An antibody Fv against an LprI-like domain from Vibrio ezurae

One arginine gave this binding site its character. It sat on a helix, ringed by side chains from both chains of the antibody, and its positive charge and long, flat-ended side chain let it pair with acids and pack against rings. The target was the lysozyme inhibitor LprI-like N-terminal domain-containing protein from Vibrio ezurae, and the binder was an antibody Fv made of VH and VL. Every structure and every binding effect described here was computed; none was measured in a laboratory.

Target sequence: MGMNDCYAKEYQSWDSELNRAYNALGGSNNEGLKIAQRDWIRFRDSQLNYLKAEFDNRQGTKWILEYDVLRNRLIKEQVERLQIIYHTDN

Starting design, VH and VL: VH: QVQLLESGAVLARPGTSVKISCKASGFTITDYAMHWVKQRPGQGLEWIGGNEPDDGDPMYDPKFQGRVTITADTSTSTVFMELSSLRSEDTAVYYCARPYFHSFAYWGQGTLVTVSS VL: DIQMTQSPSSLSASVGDRVTITCKASQDLKGDLSWYQQKPEKAPKSLIYYSDLLADGVPSRFSGSGSGTDYTLTISSLQPEDFATYYCLQLRVLPSTFGGGTKVEIK

In silico complex, binder last:
């Protein structure tokens, strides 16, 4: 199993957790949450695009692994943030 | 890695039923709503319906209400769409789709259903 | 039901052209609109979601904008692989509805 494949599987696992937490907080019926989640997606993309731009002209593939690590960290942190909110209300 | 694989093309007669499948891999199907979209030859896209996460009640476009049933089998990670009382205008490609933040990010390859008399 | 009016229904353009496609909803979508690209005999591909968020793997020449009832997909410099049919979708109010599509053809 390649390192990229492991990171991709981890991301999908976090995405399932994120979707579950999002829906537990009301999902599409919660307008404030929709705005917050959209802003997080924009933040995630900005962070990843910045990393890519800083290292795009480098030889080798090391930055690709760092990209995957950051990507997983960003989604994990958002899952944890929504879980904190959920536990505070319950 | 998220993949949606639909069942093969179907040739059916008017008045009969068809049941097509959408096998999901790379995610847990109970964590996402699963939707079905119709496209007649040379025509645009039309939403049929979708189920809710955690086996909630399906929602259907009124044009299909009473003729369509969307179900899932979590043990095989498969979503089904059954369309009954087939008519010639049901000849179409049928796509399954998984949402990502209020859009359909992942699509099956499509299943051609041909209804001929 | 929300009606989605997409304009134009077709257009002809050359490689390098700036292409603009519009989608008008019968109700305020509050930005909850997505765009898809479809090539013949292929499944649709997500381009833009929530009016202006770029889907994964989509080139930066694609962008979305708009609010309320009026939304726009822009291709800043058309490439050979961009000749396709484009659809908008609202998934805010059930039944979910697509626009009628815009076919972008080579001139």
């Amino acid at each position: 199993m390649g390192m990229n494949d492991c990171y991709a599987k981890e991301y999908q696992s976090w995405d399932s957790e994120l979707n579950r937490a999002y829906n537990a907080l009301g999902g599409s019926n919660n307008e404030g949450l929709k705005i917050a989640q959209r802003d997080w997606i924009r933040f995630r993309d900005s962070q990843l695009n910045y990393l890519k731009a800083e290292f795009d002209n480098r030889q080798g593939t090391k930055w690709i692994l760092e990209y995957d690590v950051l990507r997983n960290r960003l989604i994990k942190e958002q899952v944890e943030r929504l879980q904190i909110i959920y536990h505070t209300d319950n | 890695q998220v993949q949606l694989l639909e069942s093969g093309a179907v040739l059916a007669r008017p008045g009969t039923s068809v049941k097509i499948s959408c096998k999901a891999s790379g995610f847990t199907i109970t964590d996402y709503a699963m939707h079905w979209v119709k496209q007649r030859p040379g025509q645009g896209l039309e939403w049929i319906g979708g189920n809710e996460p955690d086996d909630g009640d399906p929602m259907y476009d009124p044009k299909f209400q009473g003729r369509v049933t969307i179900t899932a089998d979590t043990s095989t990670s498969t979503v089904f769409m059954e369309l009954s009382s087939l008519r010639s205008e049901d000849t179409a490609v049928y796509y399954c789709a998984r949402p990502y933040f209020h859009s359909f990010a992942y699509w099956g390859q499509g299943t051609l259903v041909t209804v001929s008399s | 039901d929300i009606q989605m009016t997409q304009s134009p229904s077709s257009l002809s353009a050359s490689v390098g052209d700036r292409v603009t496609i519009t989608c008008k909803a019968s109700q305020d979508l509050k930005g909850d609109l997505s765009w898809y690209q479809q090539k013949p005999e292929k499944a649709p591909k997500s381009l833009i979601y929530y009016s202006d968020l770029l889907a994964d793997g989509v080139p930066s020449r694609f962008s979305g904008s708009g609010s309320g009832t009026d939304y726009t997909l822009t291709i800043s410099s058309l490439q050979p692989e961009d000749f396709a049919t484009y659809y908008c979708l609202q998934l805010r109010v059930l039944p979910s509805t697509f626009g009628g599509g815009t076919k972008v053809e080579i001139k």

Residues are numbered sequentially along each chain. The arginine was the target's Arg38. In the starting design VH Phe101 and VL Tyr50 and Leu53 packed on it, and VL Asp52 formed a salt bridge with it and with the target's Arg42. Elsewhere, VH met the target's Asp15, Ser16, Asn19 and Arg20, while VL reached Glu31 and Lys34. Each variant below started from the best design so far, and each is worth a guess before reading on.

1. The first variant combined VH Tyr32→Phe/Pro99→Val/Tyr100→Gln. Tyr32, in CDR-H1, hydrogen-bonded to the target's Asp15 and Ser16 and packed on Ser16 and Asn19. In CDR-H3, Pro99 had no steady contact and Tyr100 hydrogen-bonded to Arg44. Following this triple swap, the binder was predicted to bind the target more tightly, and it became the best design so far. Phe32 kept the packing without the hydrogen bonds, Gln100 hydrogen-bonded to Asp15 and packed on Asn19, and Val99 still touched nothing steadily. The polar Gln100 probably suited Asp15, but the three swaps were not separated.

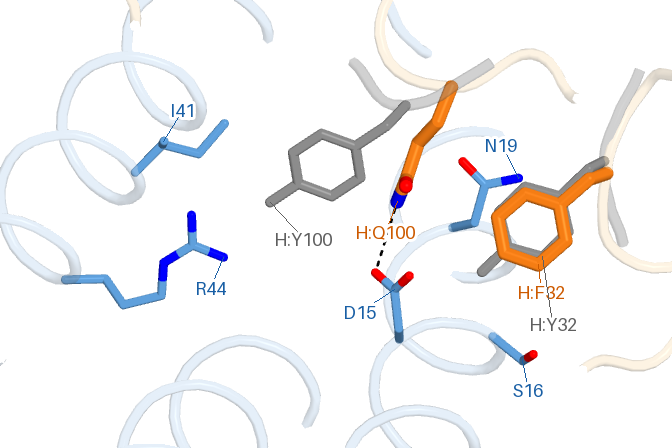
Close-up of VH Tyr32→Phe and Tyr100→Gln, with old side chains in gray, new ones in orange, and the target's Asp15, Ser16, Asn19, Ile41 and Arg44 in blue. The close-ups each come from a single predicted structure, whose polar contacts are dashed; some don't hold up in repeat predictions, and the text doesn't count them.

2. Next came VH Asp31→Glu/Gln100→His with VL Arg92→Trp. VH Asp31, in CDR-H1, formed a salt bridge with the target's Arg20, and its backbone hydrogen-bonded to Asn19. Gln100 touched Asp15 and Asn19. VL Arg92, in CDR-L3, paired with Glu31 but lay close to Lys34, a like charge. The trio was predicted to render the binder far less potent than the best design so far, which was kept. The model could not place this variant reliably, so its new contacts are unknown. Tryptophan has no positive charge to offer Glu31, which may have hurt, though any of the three could be responsible.

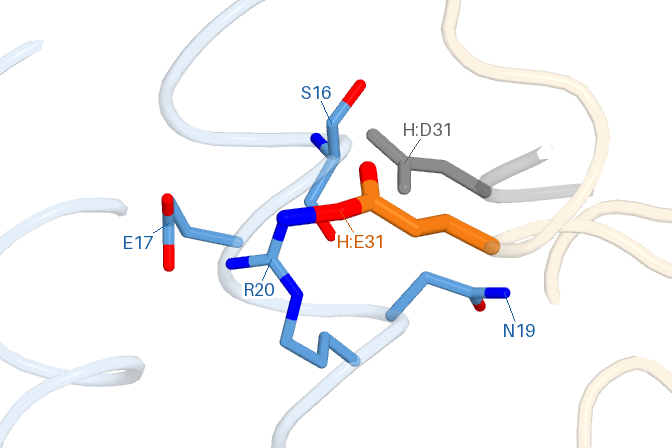
Close-up of VH Asp31→Glu, with the target's Ser16, Glu17, Asn19 and Arg20.

3. This variant carried VH Asp31→Leu with VL Leu29→Tyr/Leu53→Phe. VH Asp31 had the contacts just described, VL Leu29 in CDR-L1 had none that were steady, and VL Leu53 in CDR-L2 packed on the target's Arg38, Ile41 and Arg42. The thing to know about this trio was that, by prediction, it severely weakened the interaction with the target, so it was set aside. Again no dependable arrangement emerged. Leucine cannot form a salt bridge with Arg20, a likely part of the loss, but the other two swaps cannot be cleared.

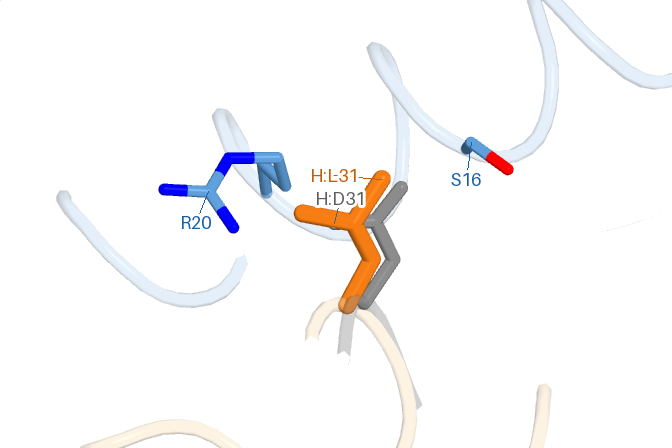
Close-up of VH Asp31→Leu, the variant laid onto the earlier design's pose, with the target's Ser16 and Arg20.

4. Here the swaps were VH Phe32→Gln and VL Asp52→Ser. Phe32 packed on the target's Asp15, Ser16 and Asn19, and Asp52, in CDR-L2, held salt bridges with Arg38 and Arg42. With both made, recognition of the target was expected to deteriorate sharply, and the pair was not carried forward. The predicted complex was too uncertain for contacts to be read. Serine is neutral, so two arginines probably lost their acidic partner; how much the loss of the ring at VH position 32 added is unknown.

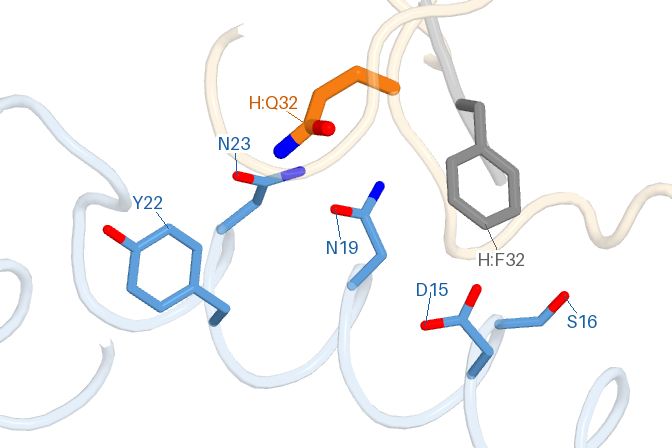
Close-up of VH Phe32→Gln, the variant laid onto the earlier design's pose, with the target's Asp15, Ser16, Asn19, Tyr22 and Asn23.

5. The next variant joined VH Gly26→His/Asp54→Glu with VL Tyr49→Trp. Gly26, in CDR-H1, only grazed the target's Gln12; Asp54, in CDR-H2, had no steady contact; and Tyr49, a framework residue, packed on Ile41. Our model estimated that this combination greatly diminished binding, and the best design so far stood. No trustworthy placement was found. All three new side chains were larger than the old ones, so crowding is a fair suspicion, but no single swap can be blamed.

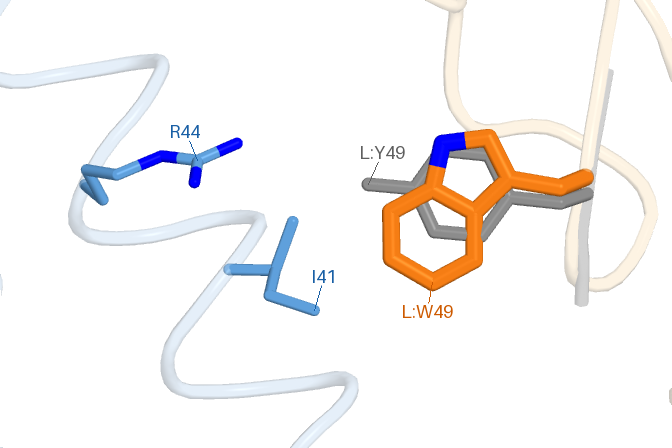
Close-up of VL Tyr49→Trp, with the target's Ile41 and Arg44.

6. A single swap followed, VH Phe101→Tyr in CDR-H3. Phe101 packed on the target's Tyr22, Gln37 and Ile41. Logged: Phe101→Tyr. Predicted affinity for the target: improved. It became the best design so far. Tyr101 kept all of that packing and added a hydrogen bond to Gln37. As nothing else changed, the gain belonged to this swap, and the likely reason is the added hydroxyl, which gave a greasy ring a polar partner.

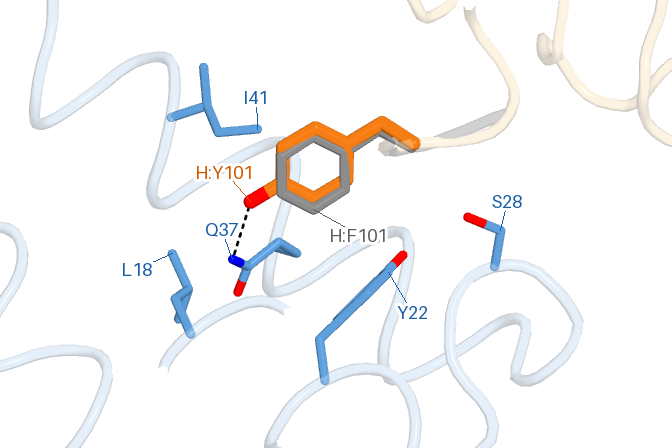
Close-up of VH Phe101→Tyr, with the target's Leu18, Tyr22, Ser28, Gln37 and Ile41.

7. The same position was then tested with VH Tyr101→Lys, again alone. The tyrosine packed on the target's Tyr22, Gln37 and Ile41 and hydrogen-bonded to Gln37. Following this swap, the binder was predicted to bind the target far less tightly, and Tyr101 was retained. The lysine variant had no reliable pose. Lysine has no aromatic ring to lay against Tyr22 and Ile41, which probably accounts for much of the damage.

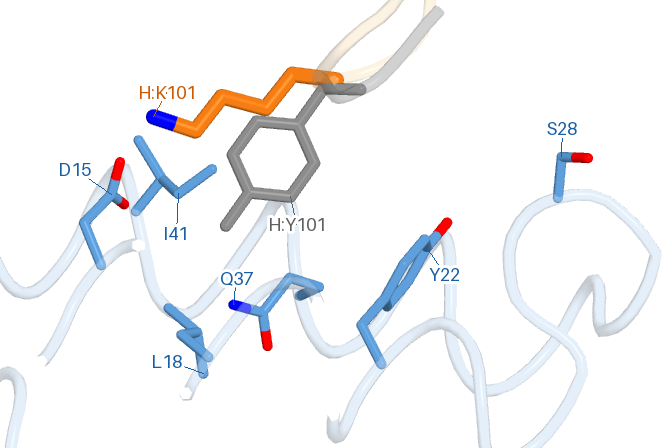
Close-up of VH Tyr101→Lys, with the target's Asp15, Leu18, Tyr22, Ser28, Gln37 and Ile41.

8. Now came VH Tyr101→Gln/Tyr106→Val with VL Tyr50→Ala. Tyr101 was placed as before, and Tyr106, also in CDR-H3, just brushed the target's Gln12. VL Tyr50, in CDR-L2, hydrogen-bonded to Tyr22 and Ser28, packed on Lys34 and Arg38, and made a backbone hydrogen bond to Arg38. The trio was predicted to render the binder much less potent than the best design so far, which was kept. This time the contacts could be read. Gln101 hydrogen-bonded to Arg38 and packed on Ile41 but lost Tyr22 and Gln37; Ala50 kept only its packing on Arg38; Val106 touched nothing steadily. Losing two well-placed aromatic rings probably cost more than the new hydrogen bonds returned, though the shares are unknown.

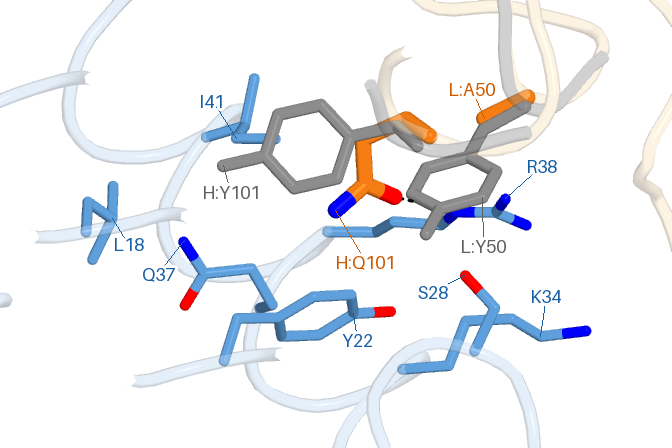
Close-up of VH Tyr101→Gln and VL Tyr50→Ala, with the target's Tyr22, Lys34, Gln37, Arg38 and Ile41 among the residues drawn.

9. VH Asp54→Glu was tried by itself. In the best design so far, Asp54 formed a salt bridge with the target's Arg20. The thing to know about this swap was that, by prediction, it left the interaction with the target about the same, so aspartate stayed. Glu54 made no steady contact at all. The salt bridge therefore seems to have contributed little, perhaps because VH Asp31 also faced Arg20.

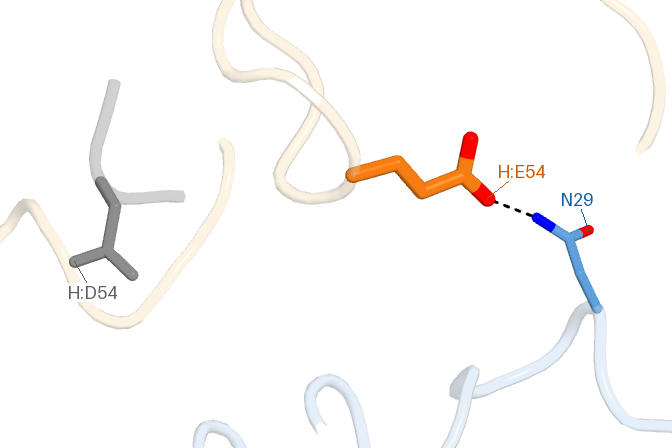
Close-up of VH Asp54→Glu, the old binder laid onto the new pose, with the target's Asn29.

10. This variant combined VH Pro53→His with VL Lys30→Asp/Asp32→Trp. Pro53, in CDR-H2, scarcely met the target's Asn23. In CDR-L1, the backbone of Lys30 hydrogen-bonded to Lys34, while Asp32 packed on that lysine and formed a salt bridge with it. With all three made, recognition of the target was expected to deteriorate severely, and the trio was dropped. The model gave no pose worth interpreting. Tryptophan cannot replace the charge Asp32 offered Lys34, a plausible cause, but the swaps were never separated.

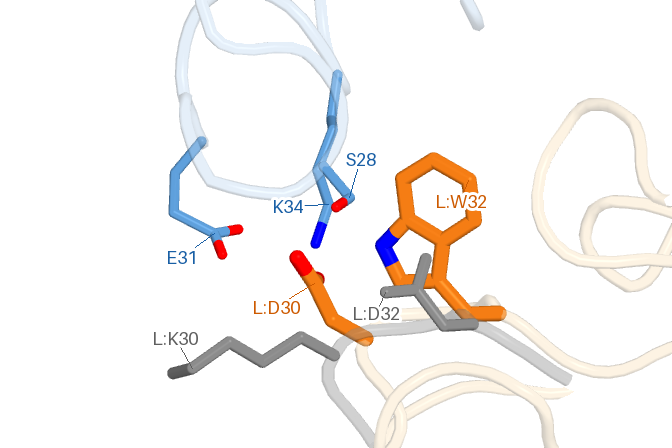
Close-up of VL Lys30→Asp and Asp32→Trp, with the target's Ser28, Glu31 and Lys34.

11. VH Gly26→Thr was a lone swap in CDR-H1, where the glycine made only marginal contact with the target's Gln12. Our model estimated that it left binding about the same, and glycine was kept. Thr26 made the same marginal contact. A modest side chain at the edge of the interface probably had little to gain or lose.

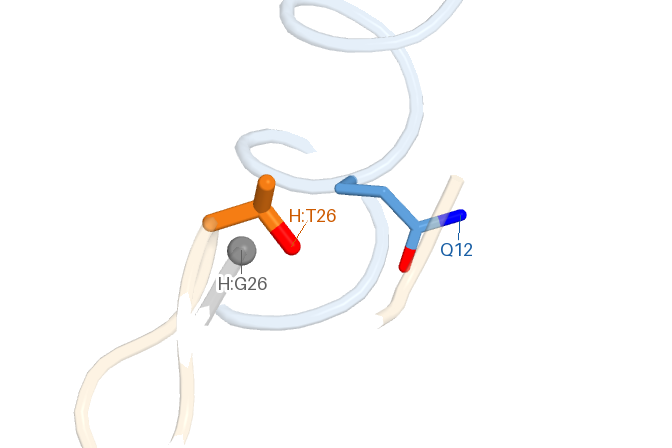
Close-up of VH Gly26→Thr, with the target's Gln12.

12. Two CDR-H1 residues changed together in VH Thr30→Gly/Phe32→Leu. Thr30 was at best a glancing neighbor of the target's Arg20, and Phe32 packed on Ser16 and Asn19. Logged: Thr30→Gly/Phe32→Leu. Predicted affinity for the target: worsened. The best design so far remained. Neither new residue made steady contact, and VH Asp31 lost its packing on Ser16 and its backbone hydrogen bond to Asn19. Leucine lacks the flat ring that had covered this patch, a probable factor, though Thr30→Gly may have contributed.

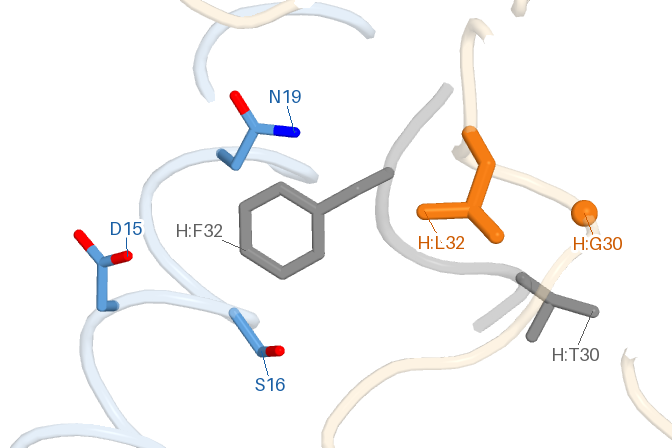
Close-up of VH Thr30→Gly and Phe32→Leu, with the target's Asp15, Ser16 and Asn19.

13. VH Phe32→Met was paired with VL Asp52→Leu. Phe32 packed on the target's Ser16 and Asn19, and Asp52 bridged Arg38 and Arg42. Following this pair of swaps, the binder was predicted to bind the target far less tightly, and neither was adopted. No settled pose was available. Leucine, like the serine tried earlier, brings no negative charge to the two arginines, which probably mattered, but methionine's part remains open.

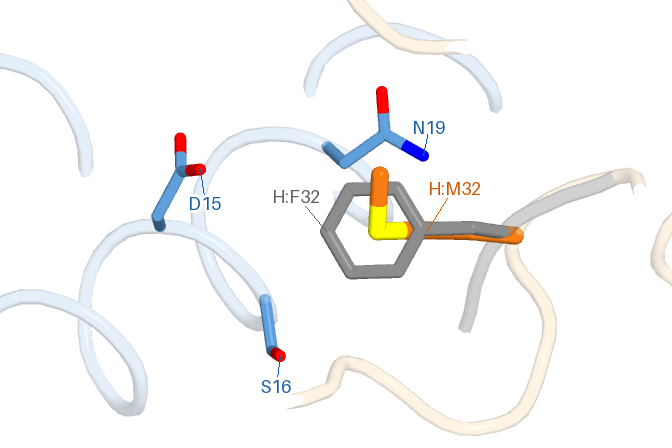
Close-up of VH Phe32→Met, the variant laid onto the earlier design's pose, with the target's Asp15, Ser16 and Asn19.

14. Next were VH His102→Ala and VL Ser51→Ala/Leu53→Ile. His102, in CDR-H3, packed on the target's Ser28; Ser51, in CDR-L2, was only loosely near Arg38; and Leu53 packed on Ile41 and Arg42. The trio was predicted to render the binder more potent than the best design so far, and it took that place. Ala102 kept just a trace of contact with Ser28, Ala51 had none that was steady, and Ile53 packed on Arg38 and Ile41. These contacts do not clearly explain the gain, and no one swap can claim it.

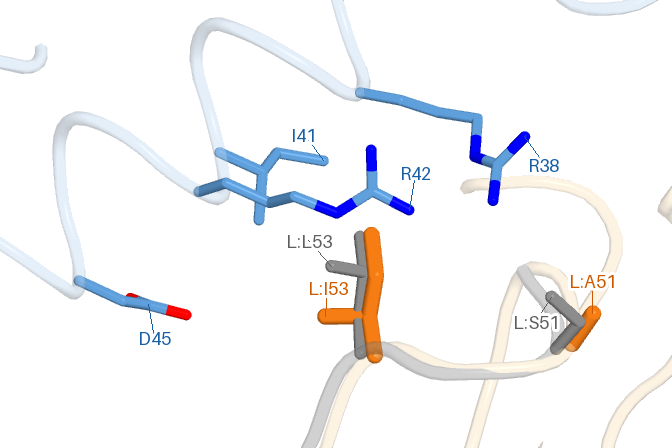
Close-up of VL Ser51→Ala and Leu53→Ile, with the target's Arg38, Ile41, Arg42 and Asp45.

15. The following variant carried VH Ala105→Gln and VL Gly31→Asp. Neither Ala105, in CDR-H3, nor Gly31, in CDR-L1, had steady contact with the target. The thing to know about this pair was that, by prediction, it strengthened the interaction with the target, and it became the best design so far. VL Asp31 packed on Arg38 and formed a salt bridge with it, while Gln105 still touched nothing steadily. VL Arg92 also gained a hydrogen bond to the backbone of Ser28. An acid placed against Arg38 is the likeliest reason, though the two swaps were not tested apart.

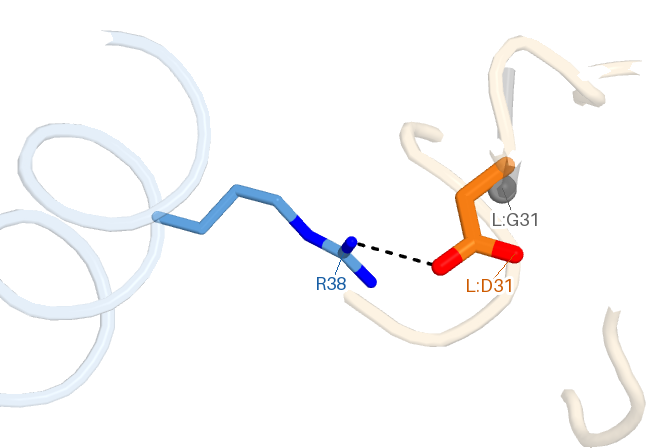
Close-up of VL Gly31→Asp, with the target's Arg38.

16. The last variant joined VH Ile29→Val/Asp54→Val with VL Leu29→Ile. Neither residue 29 had steady contact, while Asp54 bridged the target's Arg20. With all three made, recognition of the target was expected to continue about as before, and the swaps were not kept. None of the new residues made steady contact, but VL Asp56 gained a salt bridge with Arg71. That new bridge may have offset the lost one, or the lost one may have mattered little.

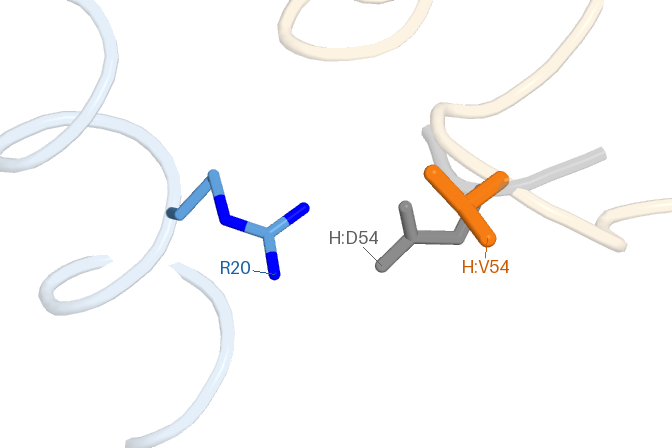
Close-up of VH Asp54→Val, with the target's Arg20.

The overall best was therefore the design from variant 15, predicted to bind far better than the starting design. It carried VH Tyr32→Phe/Pro99→Val/Tyr100→Gln/Phe101→Tyr/His102→Ala/Ala105→Gln and VL Gly31→Asp/Ser51→Ala/Leu53→Ile.

Final design, VH and VL: VH: QVQLLESGAVLARPGTSVKISCKASGFTITDFAMHWVKQRPGQGLEWIGGNEPDDGDPMYDPKFQGRVTITADTSTSTVFMELSSLRSEDTAVYYCARVQYASFQYWGQGTLVTVSS VL: DIQMTQSPSSLSASVGDRVTITCKASQDLKDDLSWYQQKPEKAPKSLIYYADILADGVPSRFSGSGSGTDYTLTISSLQPEDFATYYCLQLRVLPSTFGGGTKVEIK

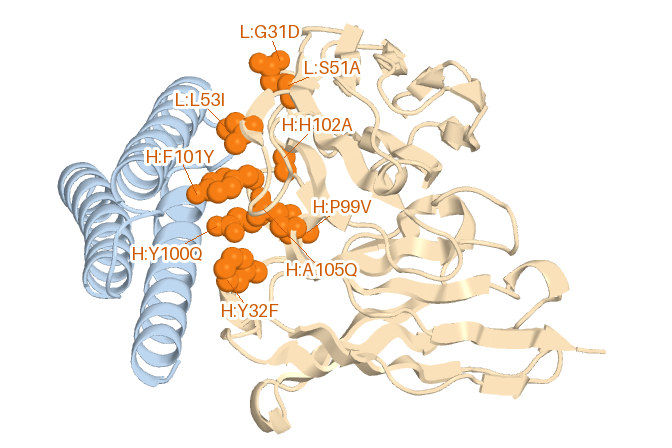
The whole final complex, target in pale blue and binder in pale orange, with the side chains that differ from the starting design shown as orange spheres.

What does this target want from a binder? The predictions favor aromatic rings on its helical surface and acids against its arginines and lysine. The clearest lesson is VH position 101, which wants tyrosine: phenylalanine was weaker, lysine far worse, and glutamine far worse in company. VH position 32 appears to want an aromatic residue, since glutamine, leucine and methionine all accompanied losses, though never alone. VL Tyr50 makes many contacts and looks worth keeping, on the evidence of one combined variant.

For charge, VL Asp52 should probably stay acidic to face Arg38 and Arg42, as both neutral replacements came with large losses. VL Asp31 seems a useful second acid for Arg38. VH Asp31, facing Arg20, and VL Asp32, facing Lys34, are best left alone, although their swaps were always tested with others; even glutamate in place of VH Asp31 came with a large loss. VL Arg92 suits Glu31 despite its closeness to Lys34. VH Arg98, which pairs with Asp15, was never varied.

Some positions are forgiving. VH Asp54 could lose its salt bridge at no predicted cost, and VH Gly26 accepted threonine. VL position 53 worked with leucine or isoleucine, while phenylalanine appeared only in a failed combination. The predictions advise against removing the central rings, neutralizing the acids that face Arg38, or introducing several bulky side chains at once.